The binder covers a mostly helical surface of a minor capsid protein, where aromatic and aliphatic side chains lie among polar and charged ones. The starting design is a 94-residue minibinder that meets this surface mainly with its third strand, the loop before that strand, and its third helix. All structures and all effects on binding described here come from computation, not from measurement.

Target sequence, possibly a single domain of the protein: MIVEFLVCKVAQHLDSKRLEDIVKQKIESVQPYLDSMVLQDSNYFCPLKDSHLQKSSITNTKIGSGLLIWQTPYARAQYYGEKFDHSKQRNPNACAKWFEAAKARWHSKWVRFVNEMLKNS

Starting binder sequence: MAELEALLREALDAIAGPGNYELSVAPAPSGRTAVEVRAWPLGRPKSEREARRAFPMILRPLFSSDDPQAIADRFIRGFRLVFESQRELRRAAQ

Co-folded model of the target and the binder:
Amino acid sequence: MIVEFLVCKVAQHLDSKRLEDIVKQKIESVQPYLDSMVLQDSNYFCPLKDSHLQKSSITNTKIGSGLLIWQTPYARAQYYGEKFDHSKQRNPNACAKWFEAAKARWHSKWVRFVNEMLKNS
Amino acid sequence: MAELEALLREALDAIAGPGNYELSVAPAPSGRTAVEVRAWPLGRPKSEREARRAFPMILRPLFSSDDPQAIADRFIRGFRLVFESQRELRRAAQ
């Protein structure tokens, strides 16, 4: 299961249609921090049955790439399968589509974070 | 590299606590420096039961500067924001 979430996509939500004088290097310098924040926020909703699914995201995600990766045999089925047992007993917040759930809850936090990082870099 | 590691460890000790993070500083392609931190926002798990809910956060930015103080300042600013955000979230989830 691969999810992509890029700093440049977040910047488009900041009422700017133009990347002003943001140098490529500034954008690239923020991506690792956004990847880390988004991954951890997504894992708030990620099933925790045997922790293998969440741990696979730590192992397989290439921080700085804008790609979040959950890699288990059933990752896609767990992500898209609303009928699946997401083991809410172990993680009461677990659900299908855990990146989308995190985005629905914290997208504005992610936008503010990117703004803060770009303004101070 | 030794100067950068010392600066980072001093700040990480203050933010995350001694023993609650793992730091690696290494050269990276194109003359860059890779700084990797694995950190536990609520501290390392003390049992296997805790370990199932206490996965680390990971940061691994790359820096083109060769000024250790500049690298440390930039890394710690970003690390603090991410780490404190995650600590708040995990404390509220307990």

Each round makes replacements in the template, the best design so far, and is judged against it. The starting design is the first template.

## Round 1: positions 74 and 75

Changing arginine 74 to isoleucine and phenylalanine 75 to isoleucine is predicted to be very harmful. Both original residues sit in the binder's third helix and only graze target Tyr33. The variant cannot be placed on the target with confidence, a loss that such light contacts do not explain.

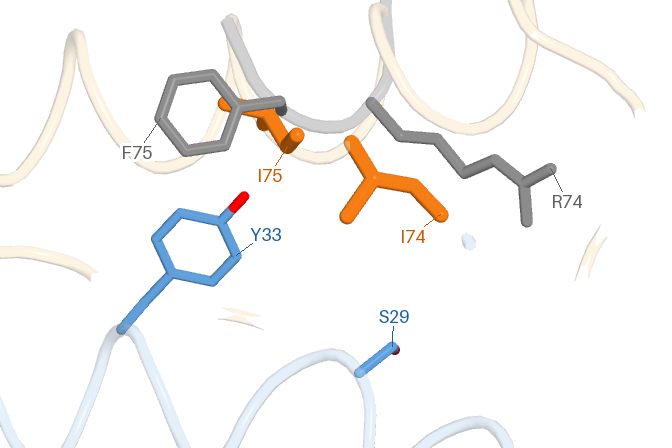
Arginine 74 to isoleucine and phenylalanine 75 to isoleucine near target Ser29 and Tyr33, with old side chains gray, new ones orange and target residues blue. Dashes in these pictures mark polar contacts in a single prediction; the discussion ignores those that don't recur across predictions.

## Round 2: positions 61 and 75

With proline 61 to phenylalanine and phenylalanine 75 to asparagine, the modelled interface deteriorates severely. Binder Pro61, in the third strand, rests against target Pro32 and Tyr33, and the variant has no reliable binding pose. A large ring may crowd that site, or asparagine may poorly replace the hydrophobic Phe75.

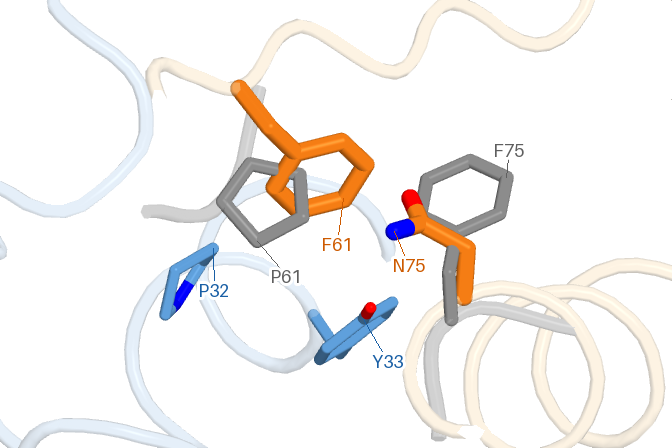
Proline 61 to phenylalanine and phenylalanine 75 to asparagine, with target Pro32 and Tyr33.

## Round 3: position 38

The replacement of arginine 38 to serine is expected to hurt. From the binder's second strand, the arginine just reaches target Ile58, whereas serine makes no consistent contact. A short polar side chain may leave this hydrophobic spot uncovered, although the lost contact is marginal.

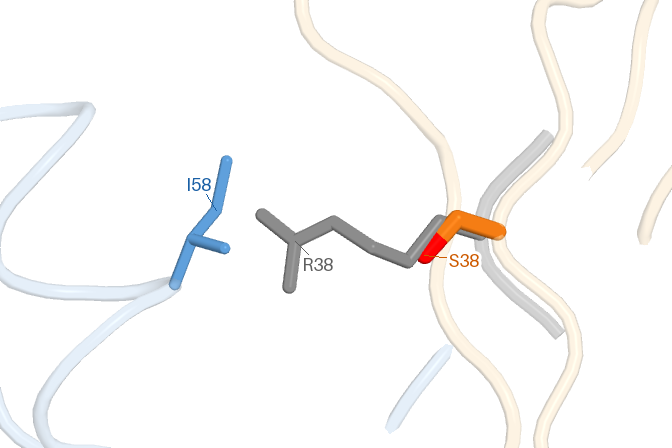
Arginine 38 to serine beside target Ile58.

## Round 4: positions 75 and 90

Phenylalanine 75 to proline, together with arginine 90 to glutamine, is predicted to destabilize the complex greatly. These third-helix residues only brush target Tyr33 and Gln40, respectively, yet no convincing pose remains. Proline cannot donate a backbone hydrogen bond and may distort the helix, though its effect is not tested alone.

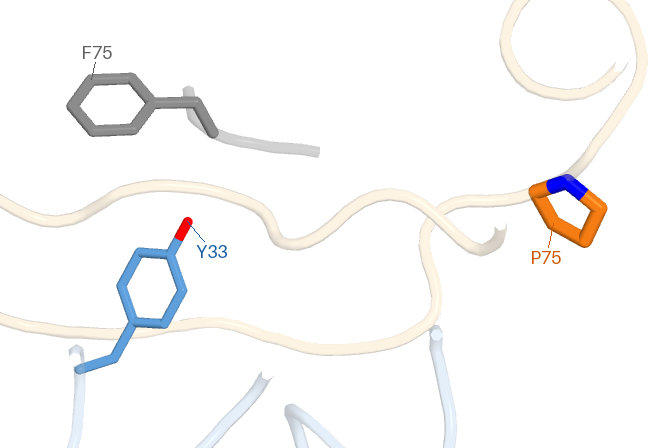
Phenylalanine 75 to proline near target Tyr33, with the variant laid onto the template's pose.

## Round 5: positions 59 and 82

The pairing of leucine 59 to alanine and valine 82 to glycine is expected to hurt badly. Binder Leu59 lies against target Tyr33 and Ser36 from the third strand, while Val82 meets target Tyr33, Met37 and Phe113 from the third helix. Trimming both removes hydrophobic bulk from the middle of the interface, which plausibly explains why the variant finds no dependable pose. The starting design remains the template.

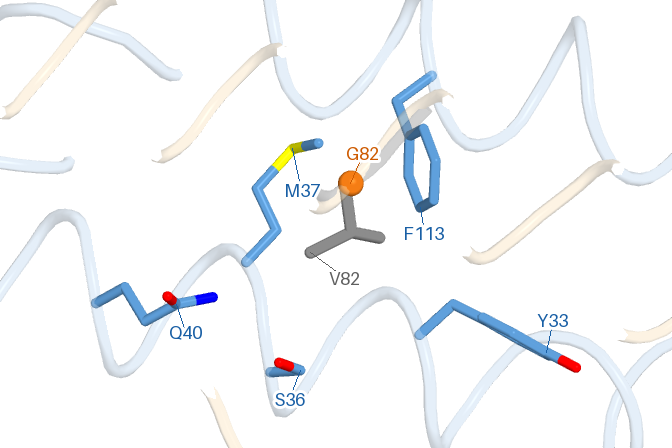
Valine 82 to glycine, laid onto the template's pose, with target Tyr33, Ser36, Met37, Gln40 and Phe113.

## Round 6: positions 61 and 82

With proline 61 to valine and valine 82 to isoleucine, the modelled interface improves. Binder Val61 keeps the contacts with target Pro32 and Tyr33, and Ile82 keeps those with Tyr33, Met37 and Phe113. Binder Arg74 now also lies against target Met117 and Ser121 and hydrogen-bonds to the Met117 backbone.

Valine suits a strand, and the extra carbon of isoleucine may fill the hydrophobic patch more fully, but their contributions cannot be separated. Both replacements enter the template.

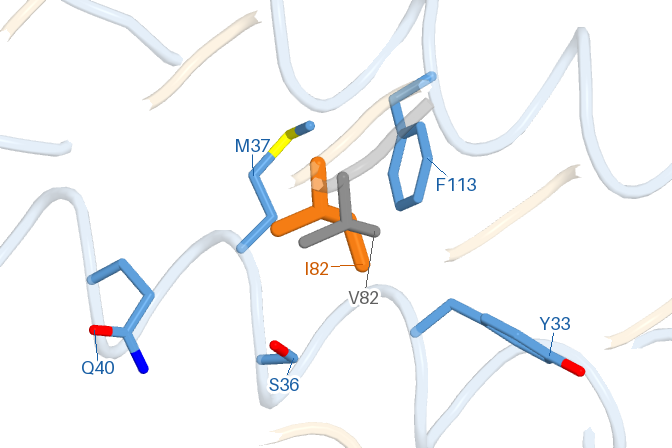
Valine 82 to isoleucine among target Tyr33, Ser36, Met37, Gln40 and Phe113.

## Round 7: positions 58 and 82

Changing isoleucine 58 to glutamine and isoleucine 82 to valine is predicted to be harmful. In the third strand, binder Gln58 retains the backbone hydrogen bond to target Ser36 but loses the isoleucine's packing against the target's own Ile58 and Ile63. Val82 keeps the isoleucine's partners and adds Ser36.

Binder Arg60 and Arg74 also lose their packing against target Ile63 and Met117, respectively. New contacts elsewhere, including a hydrogen bond from binder Arg53 to the backbone of target Arg90, apparently do not make up for the lost nonpolar contact.

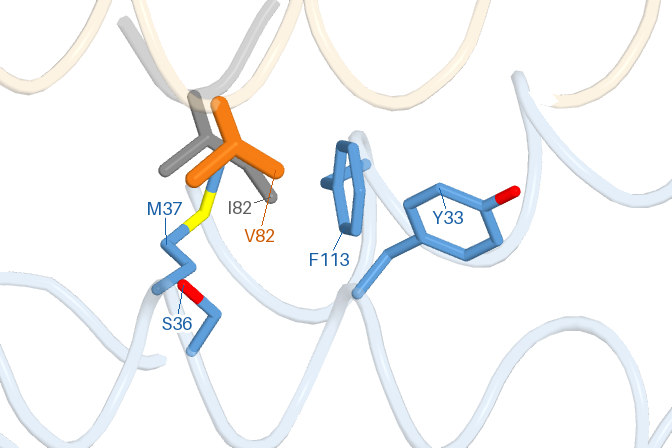
Isoleucine 82 to valine, with target Tyr33, Ser36, Met37 and Phe113.

## Round 8: positions 78 and 86

Glycine 78 to lysine and glutamine 86 to arginine, both in the third helix, are together predicted to destabilize the complex severely. Binder Gly78 lightly touches target Tyr33, Phe113 and Met117, while Gln86 lies against target Gln40 and hydrogen-bonds to Asp41. The variant has no trustworthy pose. There may be little room for a charged lysine among those hydrophobic residues, but the arginine could also be responsible.

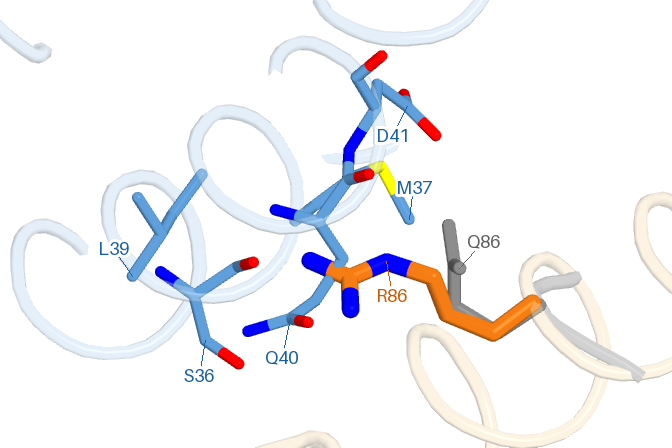
Glutamine 86 to arginine, laid onto the template's pose, with target Ser36, Met37, Leu39, Gln40 and Asp41.

## Round 9: positions 59 and 75

The modelled interface deteriorates sharply with leucine 59 to methionine and phenylalanine 75 to isoleucine. Each new residue keeps its predecessor's contacts, Met59 with target Tyr33 and Ser36, and Ile75 faintly with Tyr33. However, the backbone hydrogen bond of binder Ile58 moves from target Ser36 to Gln40, and binder Arg60 gains contact with target Ile58, including a hydrogen bond to its backbone. This suggests that the strand has shifted.

Every variant lacking Phe75 has fared far worse, so its ring may support the binder's own fold. Each of those variants also carries a second replacement, however.

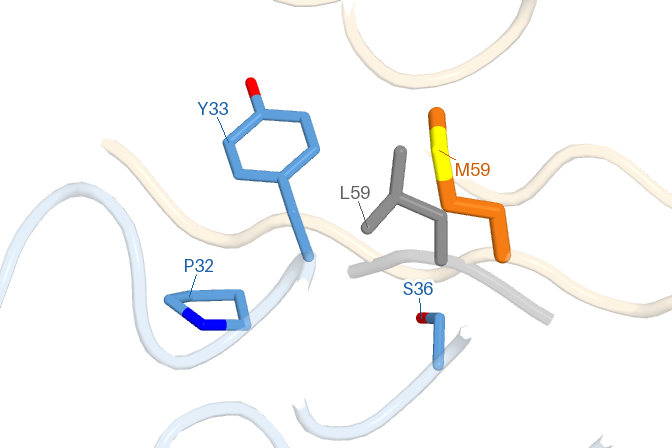
Leucine 59 to methionine, with target Pro32, Tyr33 and Ser36.

## Round 10: position 38

Arginine 38 to leucine is predicted to be harmless, with no clear gain. Leucine grazes target Ile58 just as arginine does. Read alongside the serine of round 3, this suggests that the position benefits from some side-chain bulk and does not need a positive charge. The template keeps arginine.

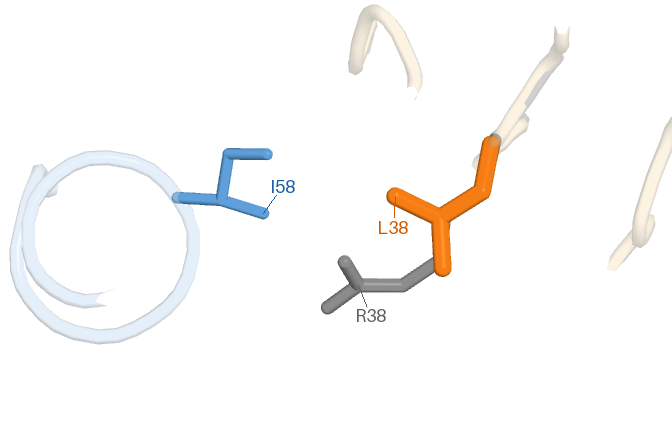
Arginine 38 to leucine beside target Ile58.

## Round 11: positions 82 and 89

The combination of isoleucine 82 to valine and leucine 89 to asparagine is expected to hurt. Binder Val82 trades target Tyr33 for Ser36. Further along the helix, Leu89 lies against target Tyr44 and Trp106; asparagine keeps Trp106 and hydrogen-bonds to Asp41 but loses Tyr44. Binder Arg74 also loses its hold on target Met117 and Ser121.

Both returns to valine weaken the Arg74 contacts, hinting that Ile82 helps seat the helix, though neither round isolates it.

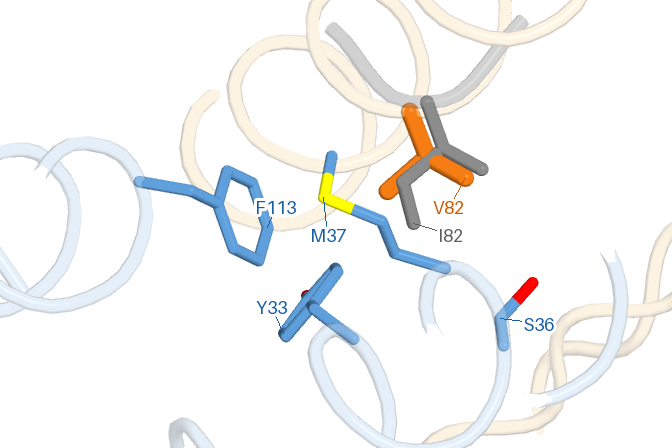
Isoleucine 82 to valine among target Tyr33, Ser36, Met37 and Phe113.

## Round 12: positions 63 and 74

Phenylalanine 63 to tryptophan with arginine 74 to tyrosine is predicted to destabilize the complex. In the third strand, binder Trp63 loses the phenylalanine's faint contact with target Tyr33. Tyr74 hydrogen-bonds to target Ser29 and lies against Ser29, Tyr33 and Met117, but gives up Ser121 and the hydrogen bond to the Met117 backbone.

Contacts appear elsewhere, such as binder Ala93 with target Tyr44, without rescuing the design. The arginine's hydrogen bond may be worth more, or tryptophan may fit poorly.

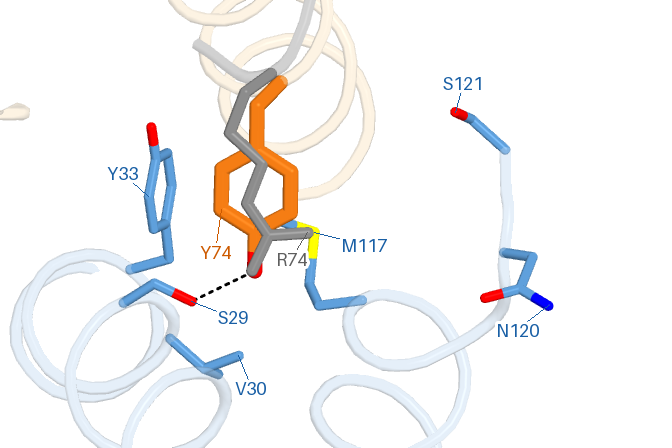
Arginine 74 to tyrosine, with target Ser29, Val30, Tyr33, Met117, Asn120 and Ser121.

## Round 13: positions 74 and 82

Changing arginine 74 to leucine and isoleucine 82 to aspartate is predicted to be highly harmful, and no pose can be assigned with confidence. Leucine cannot reproduce the arginine's hydrogen bond to the backbone of target Met117. Aspartate would bring a charge into the patch formed by target Tyr33, Met37 and Phe113, where shedding its water is probably costly.

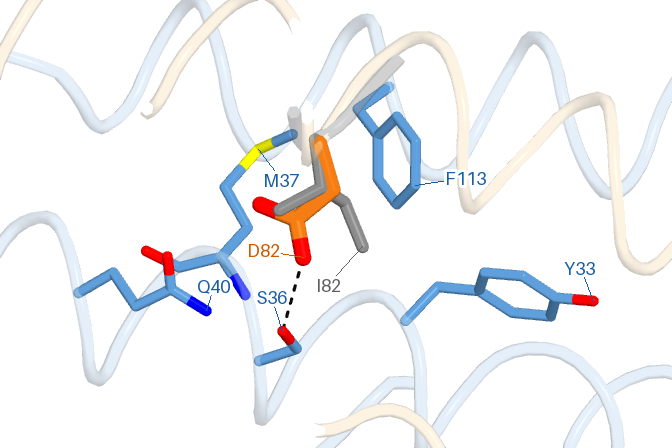
Isoleucine 82 to aspartate, with target Tyr33, Ser36, Met37, Gln40 and Phe113.

## Round 14: positions 77 and 81

Arginine 77 to phenylalanine and leucine 81 to methionine, both in the third helix, are together predicted to stabilize the complex. Binder Arg77 forms a salt bridge with target Glu116 and touches Asn120; phenylalanine gives up the bridge and lies against Met117 and Asn120. Met81 keeps the leucine's contact with target Phe113 and extends to Glu116. Binder Arg74 gains a hydrogen bond to target Asn120.

Broader packing along this target helix seems to outweigh the salt bridge, although neither replacement can be credited alone. Both are carried into the template.

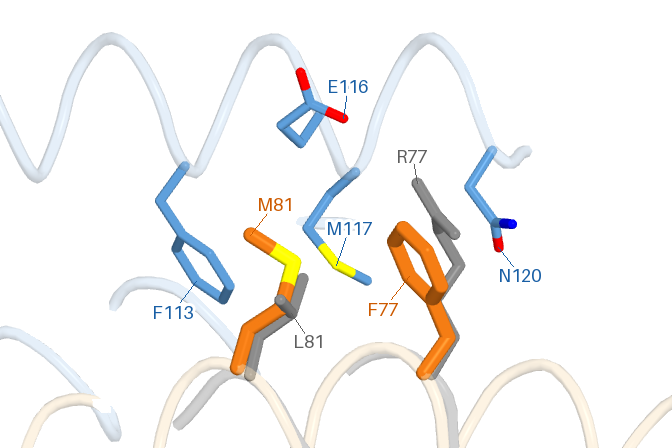
Arginine 77 to phenylalanine and leucine 81 to methionine, with target Phe113, Glu116, Met117 and Asn120.

## Round 15: position 85

With serine 85 to aspartate, the modelled interface is essentially unchanged. This third-helix serine hydrogen-bonds to target Lys109. Aspartate packs against the lysine and forms a salt bridge with it, but also sits near the like-charged target Asp41, so attraction and repulsion may cancel. Serine stays in the template.

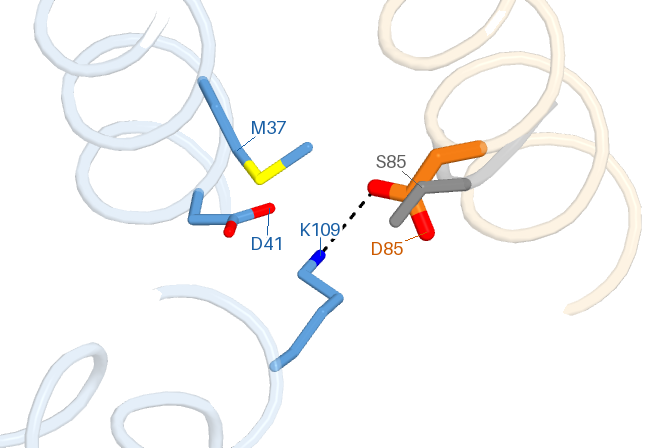
Serine 85 to aspartate, with target Met37, Asp41 and Lys109.

## Round 16: position 74

On its own, arginine 74 to asparagine is expected to hurt. The arginine lies against target Met117 and Ser121 and hydrogen-bonds to Asn120 and the Met117 backbone. Asparagine exchanges all of this for a hydrogen bond to target Tyr33. In keeping with the other variants at this position, the site appears to favor both length and a hydrogen-bonding tip.

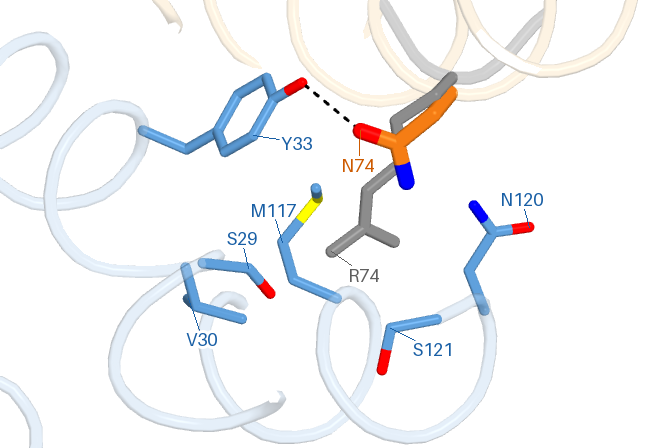
Arginine 74 to asparagine, with target Ser29, Val30, Tyr33, Met117, Asn120 and Ser121.

## Round 17: position 55

The replacement of phenylalanine 55 to leucine is predicted to be helpful. In the loop before the binder's third strand, phenylalanine meets target Asn43 and Gln54. Leucine keeps both and adds target Lys55 and Ile58, while binder Ile82 gains contact with target Ser36. A smaller, branched side chain may settle into this site more closely than a flat ring. Leu55 joins the template.

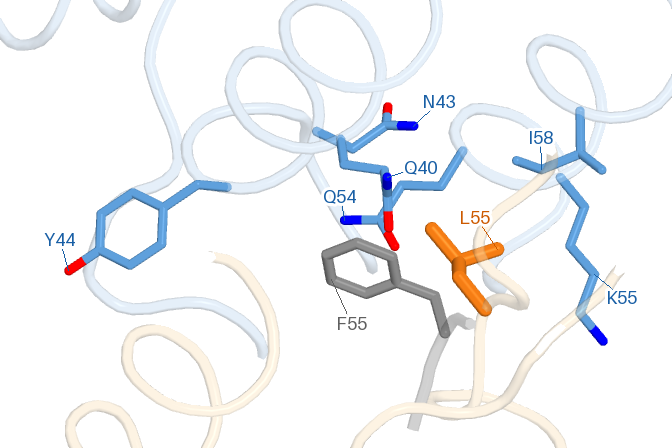
Phenylalanine 55 to leucine, with target Gln40, Asn43, Tyr44, Gln54, Lys55 and Ile58.

## The resulting design

The best design overall is that of round 17, which differs from the start by Leu55, Val61, Phe77, Met81 and Ile82. Its modelled interface is much improved and is predicted with confidence.

Final binder sequence: MAELEALLREALDAIAGPGNYELSVAPAPSGRTAVEVRAWPLGRPKSEREARRALPMILRVLFSSDDPQAIADRFIFGFRMIFESQRELRRAAQ

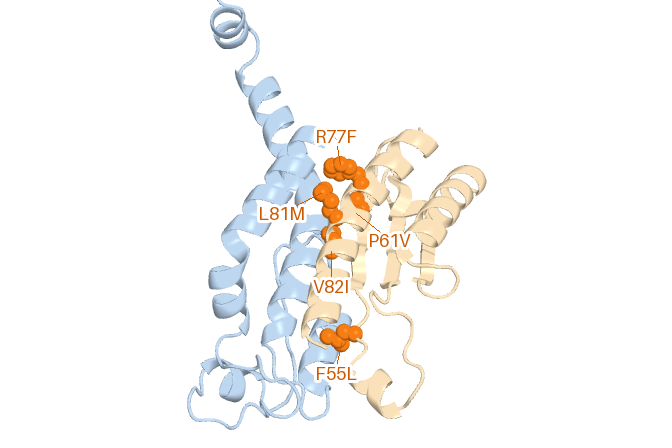
The final complex, with the target pale blue, the binder pale orange, and side chains that differ from the start shown as orange spheres.

## What the target wants

The predictions favor hydrophobic coverage of the patch formed by target Tyr33, Met37 and Phe113, centered on binder Ile82 with Leu59 and Val61 alongside. They favor extending that packing with Phe77 and Met81 toward target Glu116, Met117 and Asn120, and with Leu89 against target Tyr44 and Trp106. Near target Ile58, aliphatic side chains at binder positions 55 and 58 do well, and position 38 accepts arginine or leucine but does worse with serine.

Among polar contacts, the predictions favor a long arginine at position 74 that reaches target Asn120 and the Met117 backbone. The better designs also retain the backbone hydrogen bond from binder Ile58 to target Ser36. Opposite target Lys109, serine and aspartate serve about equally at position 85.

The changes to avoid, on evidence from paired replacements, are glycine or a charge at position 82, polar residues at 58 or 89, long charged side chains at 78 and 86, and the loss of Leu59 or Phe75. Overall, the predictions favor well-fitted nonpolar packing anchored by hydrogen bonds, and show no clear reward for salt bridges.